Fitting a minibinder to a DsrH-like protein

A tyrosine on one helix of the DsrH-like protein from Methanomicrobia offers a binder both an aromatic ring to lean against and a hydroxyl group for hydrogen bonding. Here a 79-residue, three-helix minibinder covers that tyrosine and its surroundings. All structures and binding effects below are computed, and none is an experimental measurement.

Target sequence: MKREEHDVFLLTKPPFSTRSELCLKLAARSGNARLYLAGDGVYHLLSGIQELPGCTVYACQEDLEARAIKGRRKITVPENFYAAFIEDLMEHCRQAYTF

Starting binder: SMTEKELLEKLVRFYRKRIKQLASSPDADEQLPLAFRSLEEIIDHLYDAGKISEEQLEKGLEAVREMKSDVAEIRRRLQ

Structure prediction before any mutation:
């Protein structure tokens, strides 16, 4: 049993794109997903991605601010988003996906 | 506080290890192209986001080329 491994997703595409739909399907099937939202991917907070069961959501502060997105309930906004993402890849990653 | 150089260096280190493991696995033909695509997409995104310089982008893509060459040699030896 591999404790503390997660599937790690970097999601950069906005809601309702083909890439985003695939990302959401894979994250929902993972059971233990960490979703890193950057770029237009932060718009998924408006569509409720943080409510997906088995998913922990991280968002880039710079991208939130650039898009005036203020709803941060149930999400983590790391001090250094890209460092947190790469550290997760190195230390805790079972599978890694980019969209 | 991870610097531009450290971000790219750690990313490349992770994928070099993963790609080496994949190269000898039974699903290498399917999984290797996906791993390389993922690495290239992350490097491109870091550059577009201003987190690595153009010089670091070039170094990252060179590392990908080196990994592809290394994998081809590993795969050839397994024949």
């Amino acid at each position: 049993m591999k404790r503390e491994e997660h599937d790690v997703f970097l999601l950069t595409k906005p809601p309702f794109s083909t890439r985003s739909e695939l990302c959401l399907k894979l994250a929902a099937r993972s059971g233990n997903a960490r979703l890193y939202l950057a770029g237009d991917g932060v718009y998924h907070l408006l569509s409720g991605i943080q409510e997906l069961p088995g998913c922990t959501v991280y968002a880039c502060q710079e991208d939130l601010e650039a898009r005036a997105i203020k709803g941060r309930r149930k999400i983590t906004v790391p001090e250094n988003f890209y460092a947190a993402f790469i550290e997760d890849l190195m230390e805790h990653c079972r599978q890694a996906y980019t969209f | 506080s991870m610097t531009e150089k450290e971000l790219l260096e750690k990313l490349v280190r992770f994928y070099r290890k993963r790609i080496k493991q994949l190269a000898s696995s039974p699903d290498a033909d399917e999984q290797l192209p996906l791993a390389f695509r993922s690495l290239e997409e992350i490097i491109d995104h870091l550059y577009d986001a201003g987190k690595i310089s153009e010089e670091q982008l070039e170094k990252g893509l060179e590392a990908v080329r080196e990994m592809k060459s290394d994998v081809a040699e590993i795969r050839r030896r397994l024949q």

The tyrosine, Tyr82, meets the binder's Leu7, His45, Leu46 and Lys51. The binder's first helix follows a hydrophobic strip formed by target Ile86, Leu89 and Met90, while its second reaches target Thr98, in a strand, and Arg19. Each step mutates the working design, meaning the best binder so far.

What happens with p.Lys10Arg in the first helix and p.Lys59Leu in the third?

Prediction: The pair is expected to be neutral and is not kept. Arginine rests against target Met90 as lysine does, a reasonable match between long, positive side chains. Position 59 has no lasting target contact in either form.

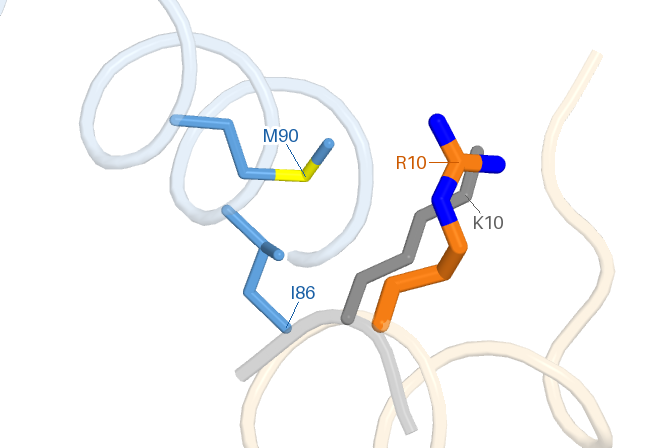
Binder p.Lys10Arg, with the old side chain gray, the new one orange, and target Ile86 and Met90 blue. Dashes in these pictures mark polar contacts in a single prediction; only those that persist from model to model count as bonds in the text.

How does the binder respond to p.Leu7Gln with p.His45Tyr?

Prediction: These mutations are predicted to destabilize the complex severely and are dropped. Leu7 normally nestles among target Tyr82, Ala83 and Ile86, while His45 touches target Thr12 and hydrogen-bonds to Tyr82. The mutant cannot be placed reliably on the target. A polar amide in a greasy patch or an oversized ring at position 45 could each be responsible.

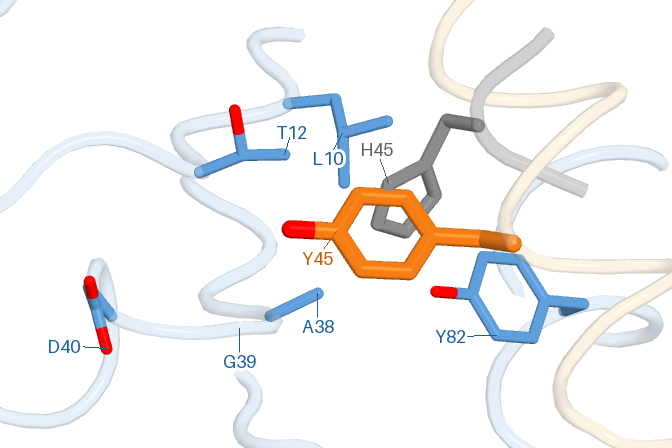
Binder p.His45Tyr among target residues including Thr12, Ala38 and Tyr82.

What does p.Arg18Asn do in the first helix?

Prediction: It is expected to hurt binding, so Arg18 stays. Arginine hydrogen-bonds to the backbone of target Arg94, whereas the shorter asparagine finds no steady partner in this design. Binder Leu7 also loses touch with target Tyr82 and Ala83, suggesting that the effect spreads along the helix.

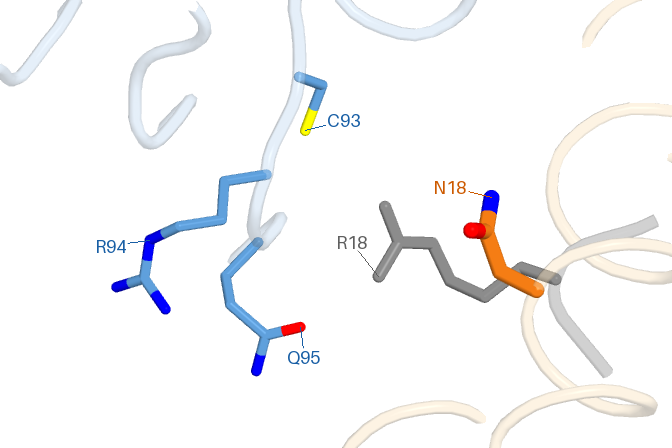
Binder p.Arg18Asn near target Cys93, Arg94 and Gln95.

What about p.Arg18Lys together with p.Lys51Leu?

Prediction: Modelled binding diminishes sharply, and neither mutation is kept. Besides Arg18's backbone bond, the pair puts at risk the salt bridge from Lys51, in a binder loop, to target Glu62. Leucine cannot form that bridge, which may matter, but the mutant yields no dependable structure to inspect.

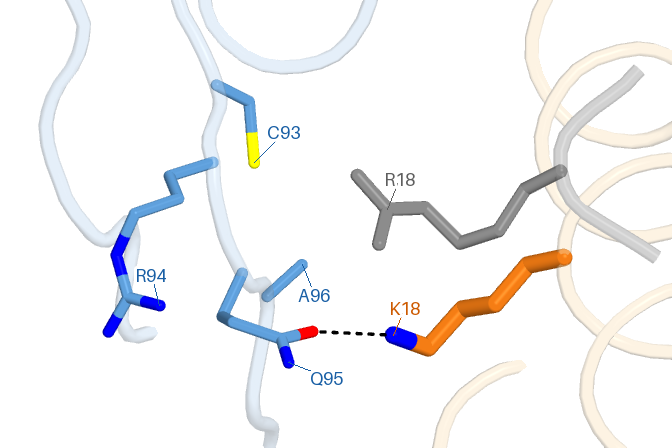
Binder p.Arg18Lys beside target Cys93 through Ala96.

How do p.Glu41Lys and p.Leu46Val affect the second helix?

Prediction: The combination is predicted to be strongly deleterious and is discarded. In the working design, Glu41 forms a salt bridge with target Arg19 and Leu46 leans on target Tyr82. The mutant's placement is uncertain. Plausibly, lysine repels Arg19, or the shorter valine falls short of the tyrosine.

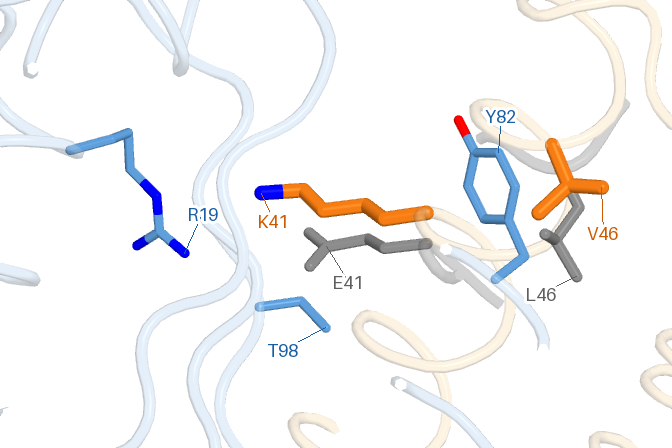
Binder p.Glu41Lys and p.Leu46Val with target Arg19, Tyr82 and Thr98.

What follows from p.His45Arg alone?

Prediction: It is predicted to diminish binding, so histidine remains. Arginine still touches target Thr12 but gives up both the packing and the hydrogen bond with Tyr82. The binder's first helix loses contacts too, including Phe14 with target Met90. A compact, polar ring seems to suit this spot better than a long, charged chain.

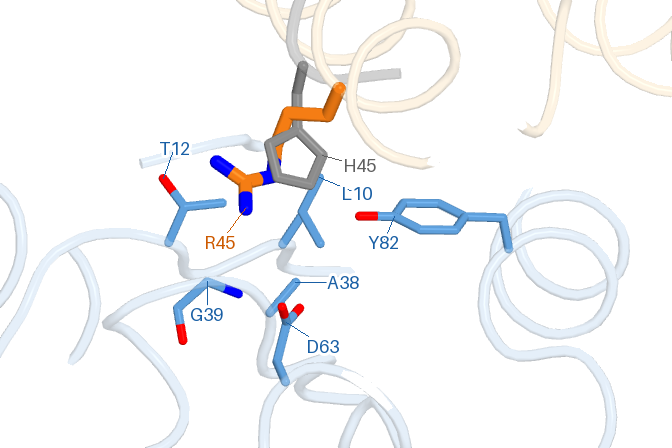
Binder p.His45Arg among target residues including Thr12, Asp63 and Tyr82.

And p.Leu46Met, one position along?

Prediction: This mutation is predicted to destabilize the complex and is set aside. Methionine preserves leucine's contact with target Tyr82 and also reaches Ile86. Elsewhere, binder Leu11 and Glu41 gain contacts while Phe14 loses target Cys93. These shifts do not readily explain the result.

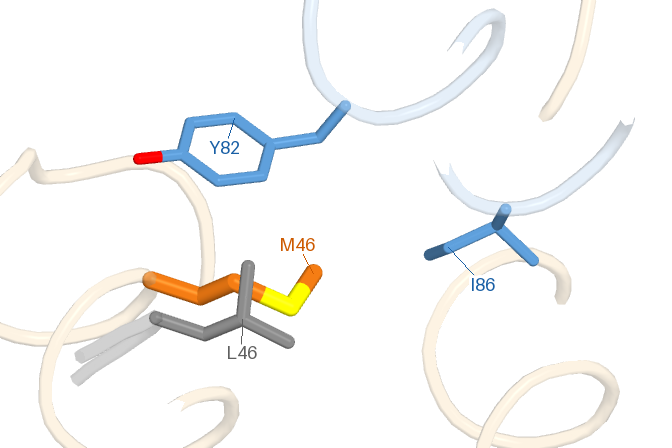
Binder p.Leu46Met next to target Tyr82 and Ile86.

What comes of p.Leu61Arg in the third helix?

Prediction: It is predicted to boost binding and joins the working design. Neither leucine nor arginine at this position touches the target consistently, so the contacts offer no explanation for the gain.

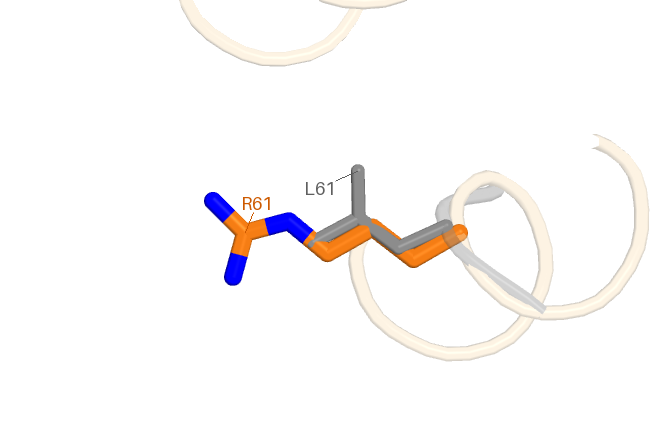
Binder p.Leu61Arg, with no target residue close enough to draw.

How does the design fare with p.Lys10Gly and p.Ile42Thr?

Prediction: Together they are predicted to stabilize the complex greatly, and both are carried forward. Lys10 lies against target Met90, whereas glycine only grazes Ile86 and Met90. In the second helix, isoleucine's contact with target Phe85 gives way to a hydrogen bond from threonine to target Thr98. Binder Ser38 shifts its own hydrogen bond to the backbone of Thr98 and settles against target Tyr97, although binder Ala49 loses touch with Tyr82. Smaller side chains may let the binder sit more snugly along the target strand, but neither mutation can be credited separately.

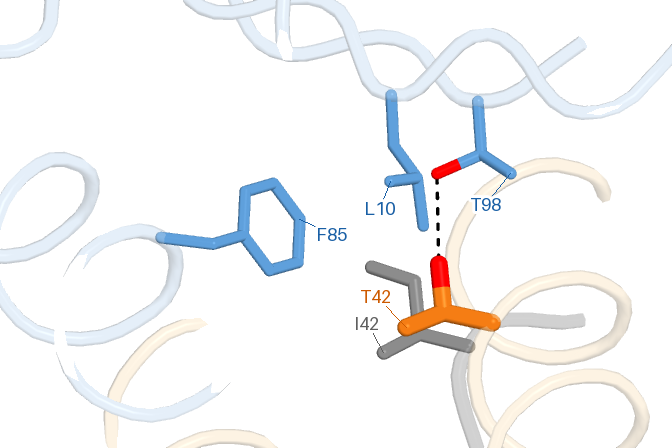
Binder p.Ile42Thr with target Leu10, Phe85 and Thr98.

What is the effect of p.Arg65Glu with p.Ser69Arg?

Prediction: Computed binding is essentially unchanged, and so the working design stands. Both positions lie in the third helix and make no steady target contact before or after, which probably explains why rearranging their charges matters little.

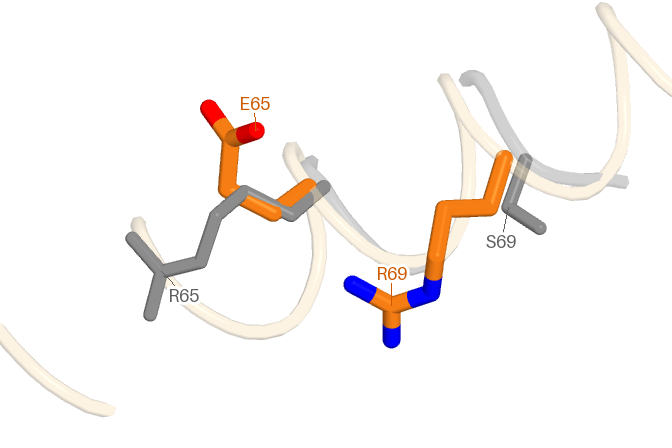
Binder p.Arg65Glu and p.Ser69Arg, with no target residue near enough to show.

Where do p.Ser38Glu and p.Thr42Ile lead?

Prediction: They are expected to hurt binding badly and are rejected. Ser38 fits against target Tyr97 and bonds to the Thr98 backbone, but the larger, charged glutamate merely brushes that strand. Isoleucine touches target Phe85 and Thr98 yet lacks the hydroxyl for threonine's hydrogen bond. Binder Arg18 also loses its bond to target Arg94. The result suggests that the strand favors small hydroxyl side chains, without showing which position matters more.

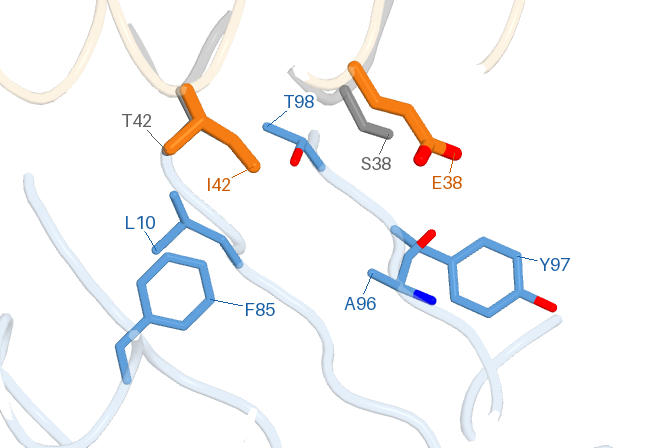
Binder p.Ser38Glu and p.Thr42Ile with target residues including Phe85, Tyr97 and Thr98.

What does p.Arg37His change in the second helix?

Prediction: It is predicted to be neutral, and Arg37 is retained. Arginine lies against target Arg19, bringing positive charges together, while histidine hydrogen-bonds to it instead. The swap looks attractive, but the lost packing may offset any relief from repulsion.

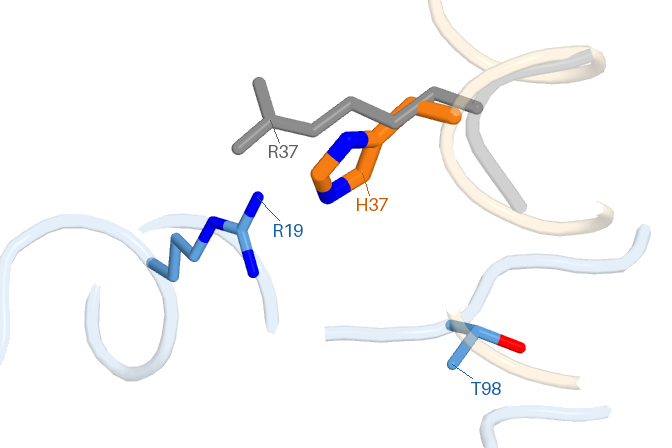
Binder p.Arg37His near target Arg19 and Thr98.

How about p.Leu34Ile with p.Glu41Ala, in the same helix?

Prediction: The pair is expected neither to help nor to hurt and is not adopted. Isoleucine touches target Tyr97 just as leucine does. Alanine gives up the salt bridge to target Arg19 and rests on Thr98. That bridge therefore appears dispensable here, so any harm from the earlier lysine may involve more than its loss.

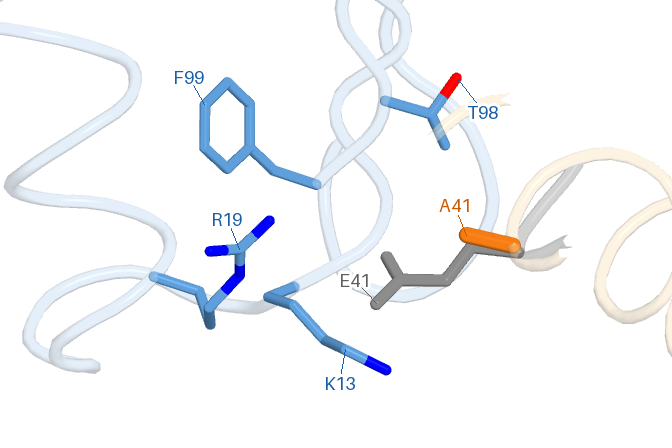
Binder p.Glu41Ala with target Lys13, Arg19, Thr98 and Phe99.

What happens when p.Leu7Gln is paired with p.Arg13His?

Prediction: These first-helix mutations are predicted to be deleterious and are left behind. Glutamine touches target Ile86 in place of leucine's contacts with Tyr82 and Ala83, and histidine loses arginine's glancing contact with target Met90. Both designs containing Gln7 fare poorly, hinting at a preference for a hydrophobic residue, though each carries a second mutation.

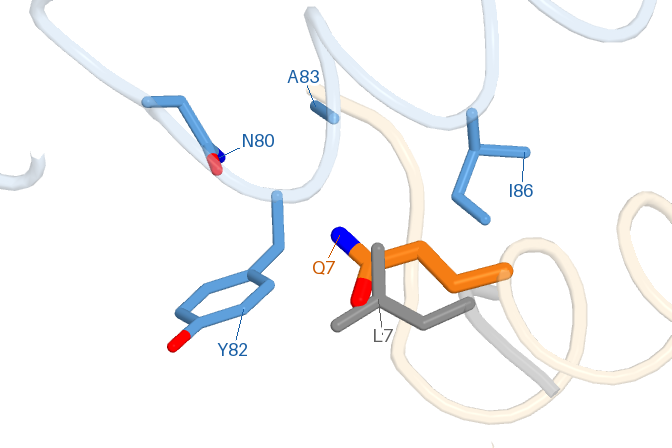
Binder p.Leu7Gln beside target Asn80, Tyr82, Ala83 and Ile86.

What do p.Glu4Asp and p.Arg18Lys do together?

Prediction: Their computed effect is neutral, and neither is kept. Position 4 has no steady target partner either way. Arg18 now hydrogen-bonds to target Gln95 as well as the Arg94 backbone, and lysine keeps only the backbone bond. This tolerance points to p.Lys51Leu as the likelier cause of the earlier sharp loss, although the surrounding design has since changed.

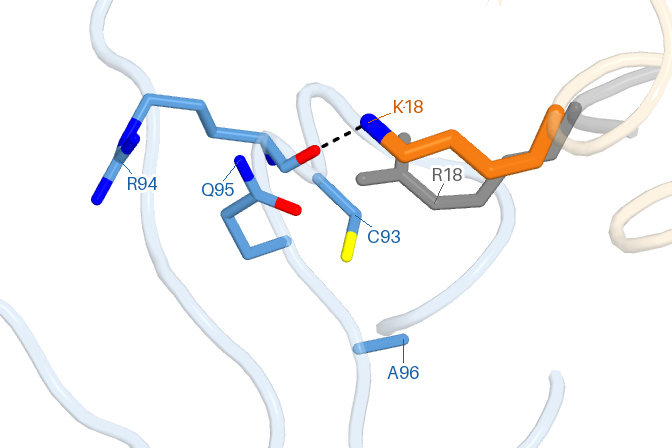
Binder p.Arg18Lys with target Cys93, Arg94, Gln95 and Ala96.

How does p.Met67Ile play out?

Prediction: Binding is expected to stay about the same, so Met67 remains. One hydrophobic side chain replaces another in the third helix, and neither holds a contact with the target.

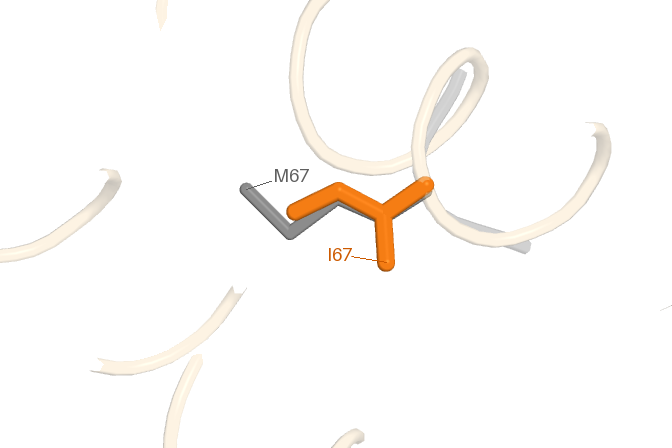
Binder p.Met67Ile, with no target residue within drawing range.

What results from p.Arg18Asn combined with p.Gln21Glu?

Prediction: The pair is predicted to be beneficial and enters the working design. Asparagine loses the bond to the backbone of target Arg94 but keeps one to Gln95, a partner it lacks when tried in the starting binder. Position 21, also in the first helix, has no steady target contact before or after. The contacts alone do not explain the gain, and the contrast with the earlier asparagine may reflect Glu21, the intervening mutations, or both.

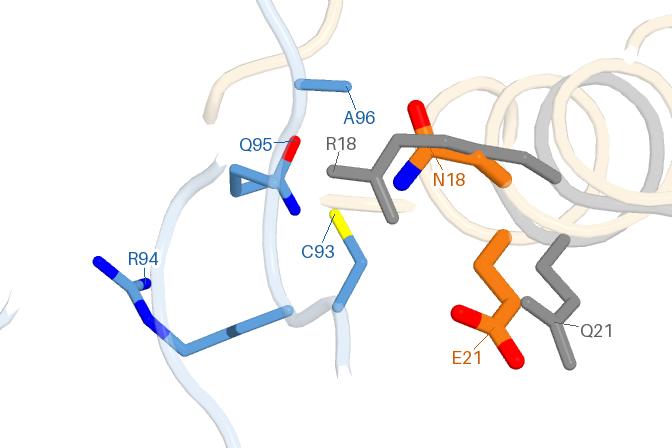
Binder p.Arg18Asn and p.Gln21Glu near target Cys93 through Ala96.

The best design overall carries p.Lys10Gly, p.Arg18Asn, p.Gln21Glu, p.Ile42Thr and p.Leu61Arg. Together they are predicted to boost binding greatly over the start, and the interface is modelled with confidence.

Final binder: SMTEKELLEGLVRFYRKNIKELASSPDADEQLPLAFRSLEETIDHLYDAGKISEEQLEKGREAVREMKSDVAEIRRRLQ

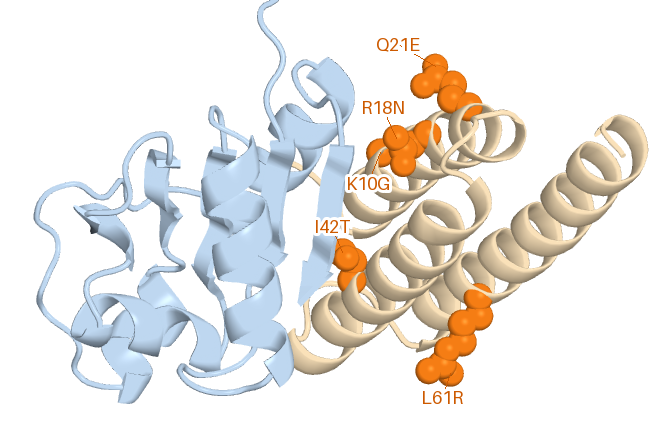
The whole final complex, with the target pale blue, the binder pale orange and side chains that differ from the start as orange spheres.

The predictions favor a binder that joins hydrophobic packing on the target's Tyr82 helix to hydrogen bonding along its Thr98 strand. Around Tyr82, they prefer histidine at binder position 45, leucine at 7 and 46, and probably a lysine at 51 to pair with target Glu62. Binder Met2, Leu11 and Phe14 extend the nonpolar cover over target Ile86 and Leu89. Along the strand, the favored arrangement has small hydroxyl side chains at binder positions 38 and 42, accompanied by glycine at 10 in the neighboring helix. Position 18 seems to need a hydrogen bond to target Arg94 or Gln95, with the best side chain depending on the rest of the design.

Binder positions 37 and 41, facing target Arg19, appear more forgiving. The predictions argue directly against arginine at 45 and methionine at 46. On the less specific evidence of paired mutations, they also discourage glutamine at 7, glutamate at 38, lysine at 41, a return to isoleucine at 42, tyrosine at 45, valine at 46 and leucine at 51.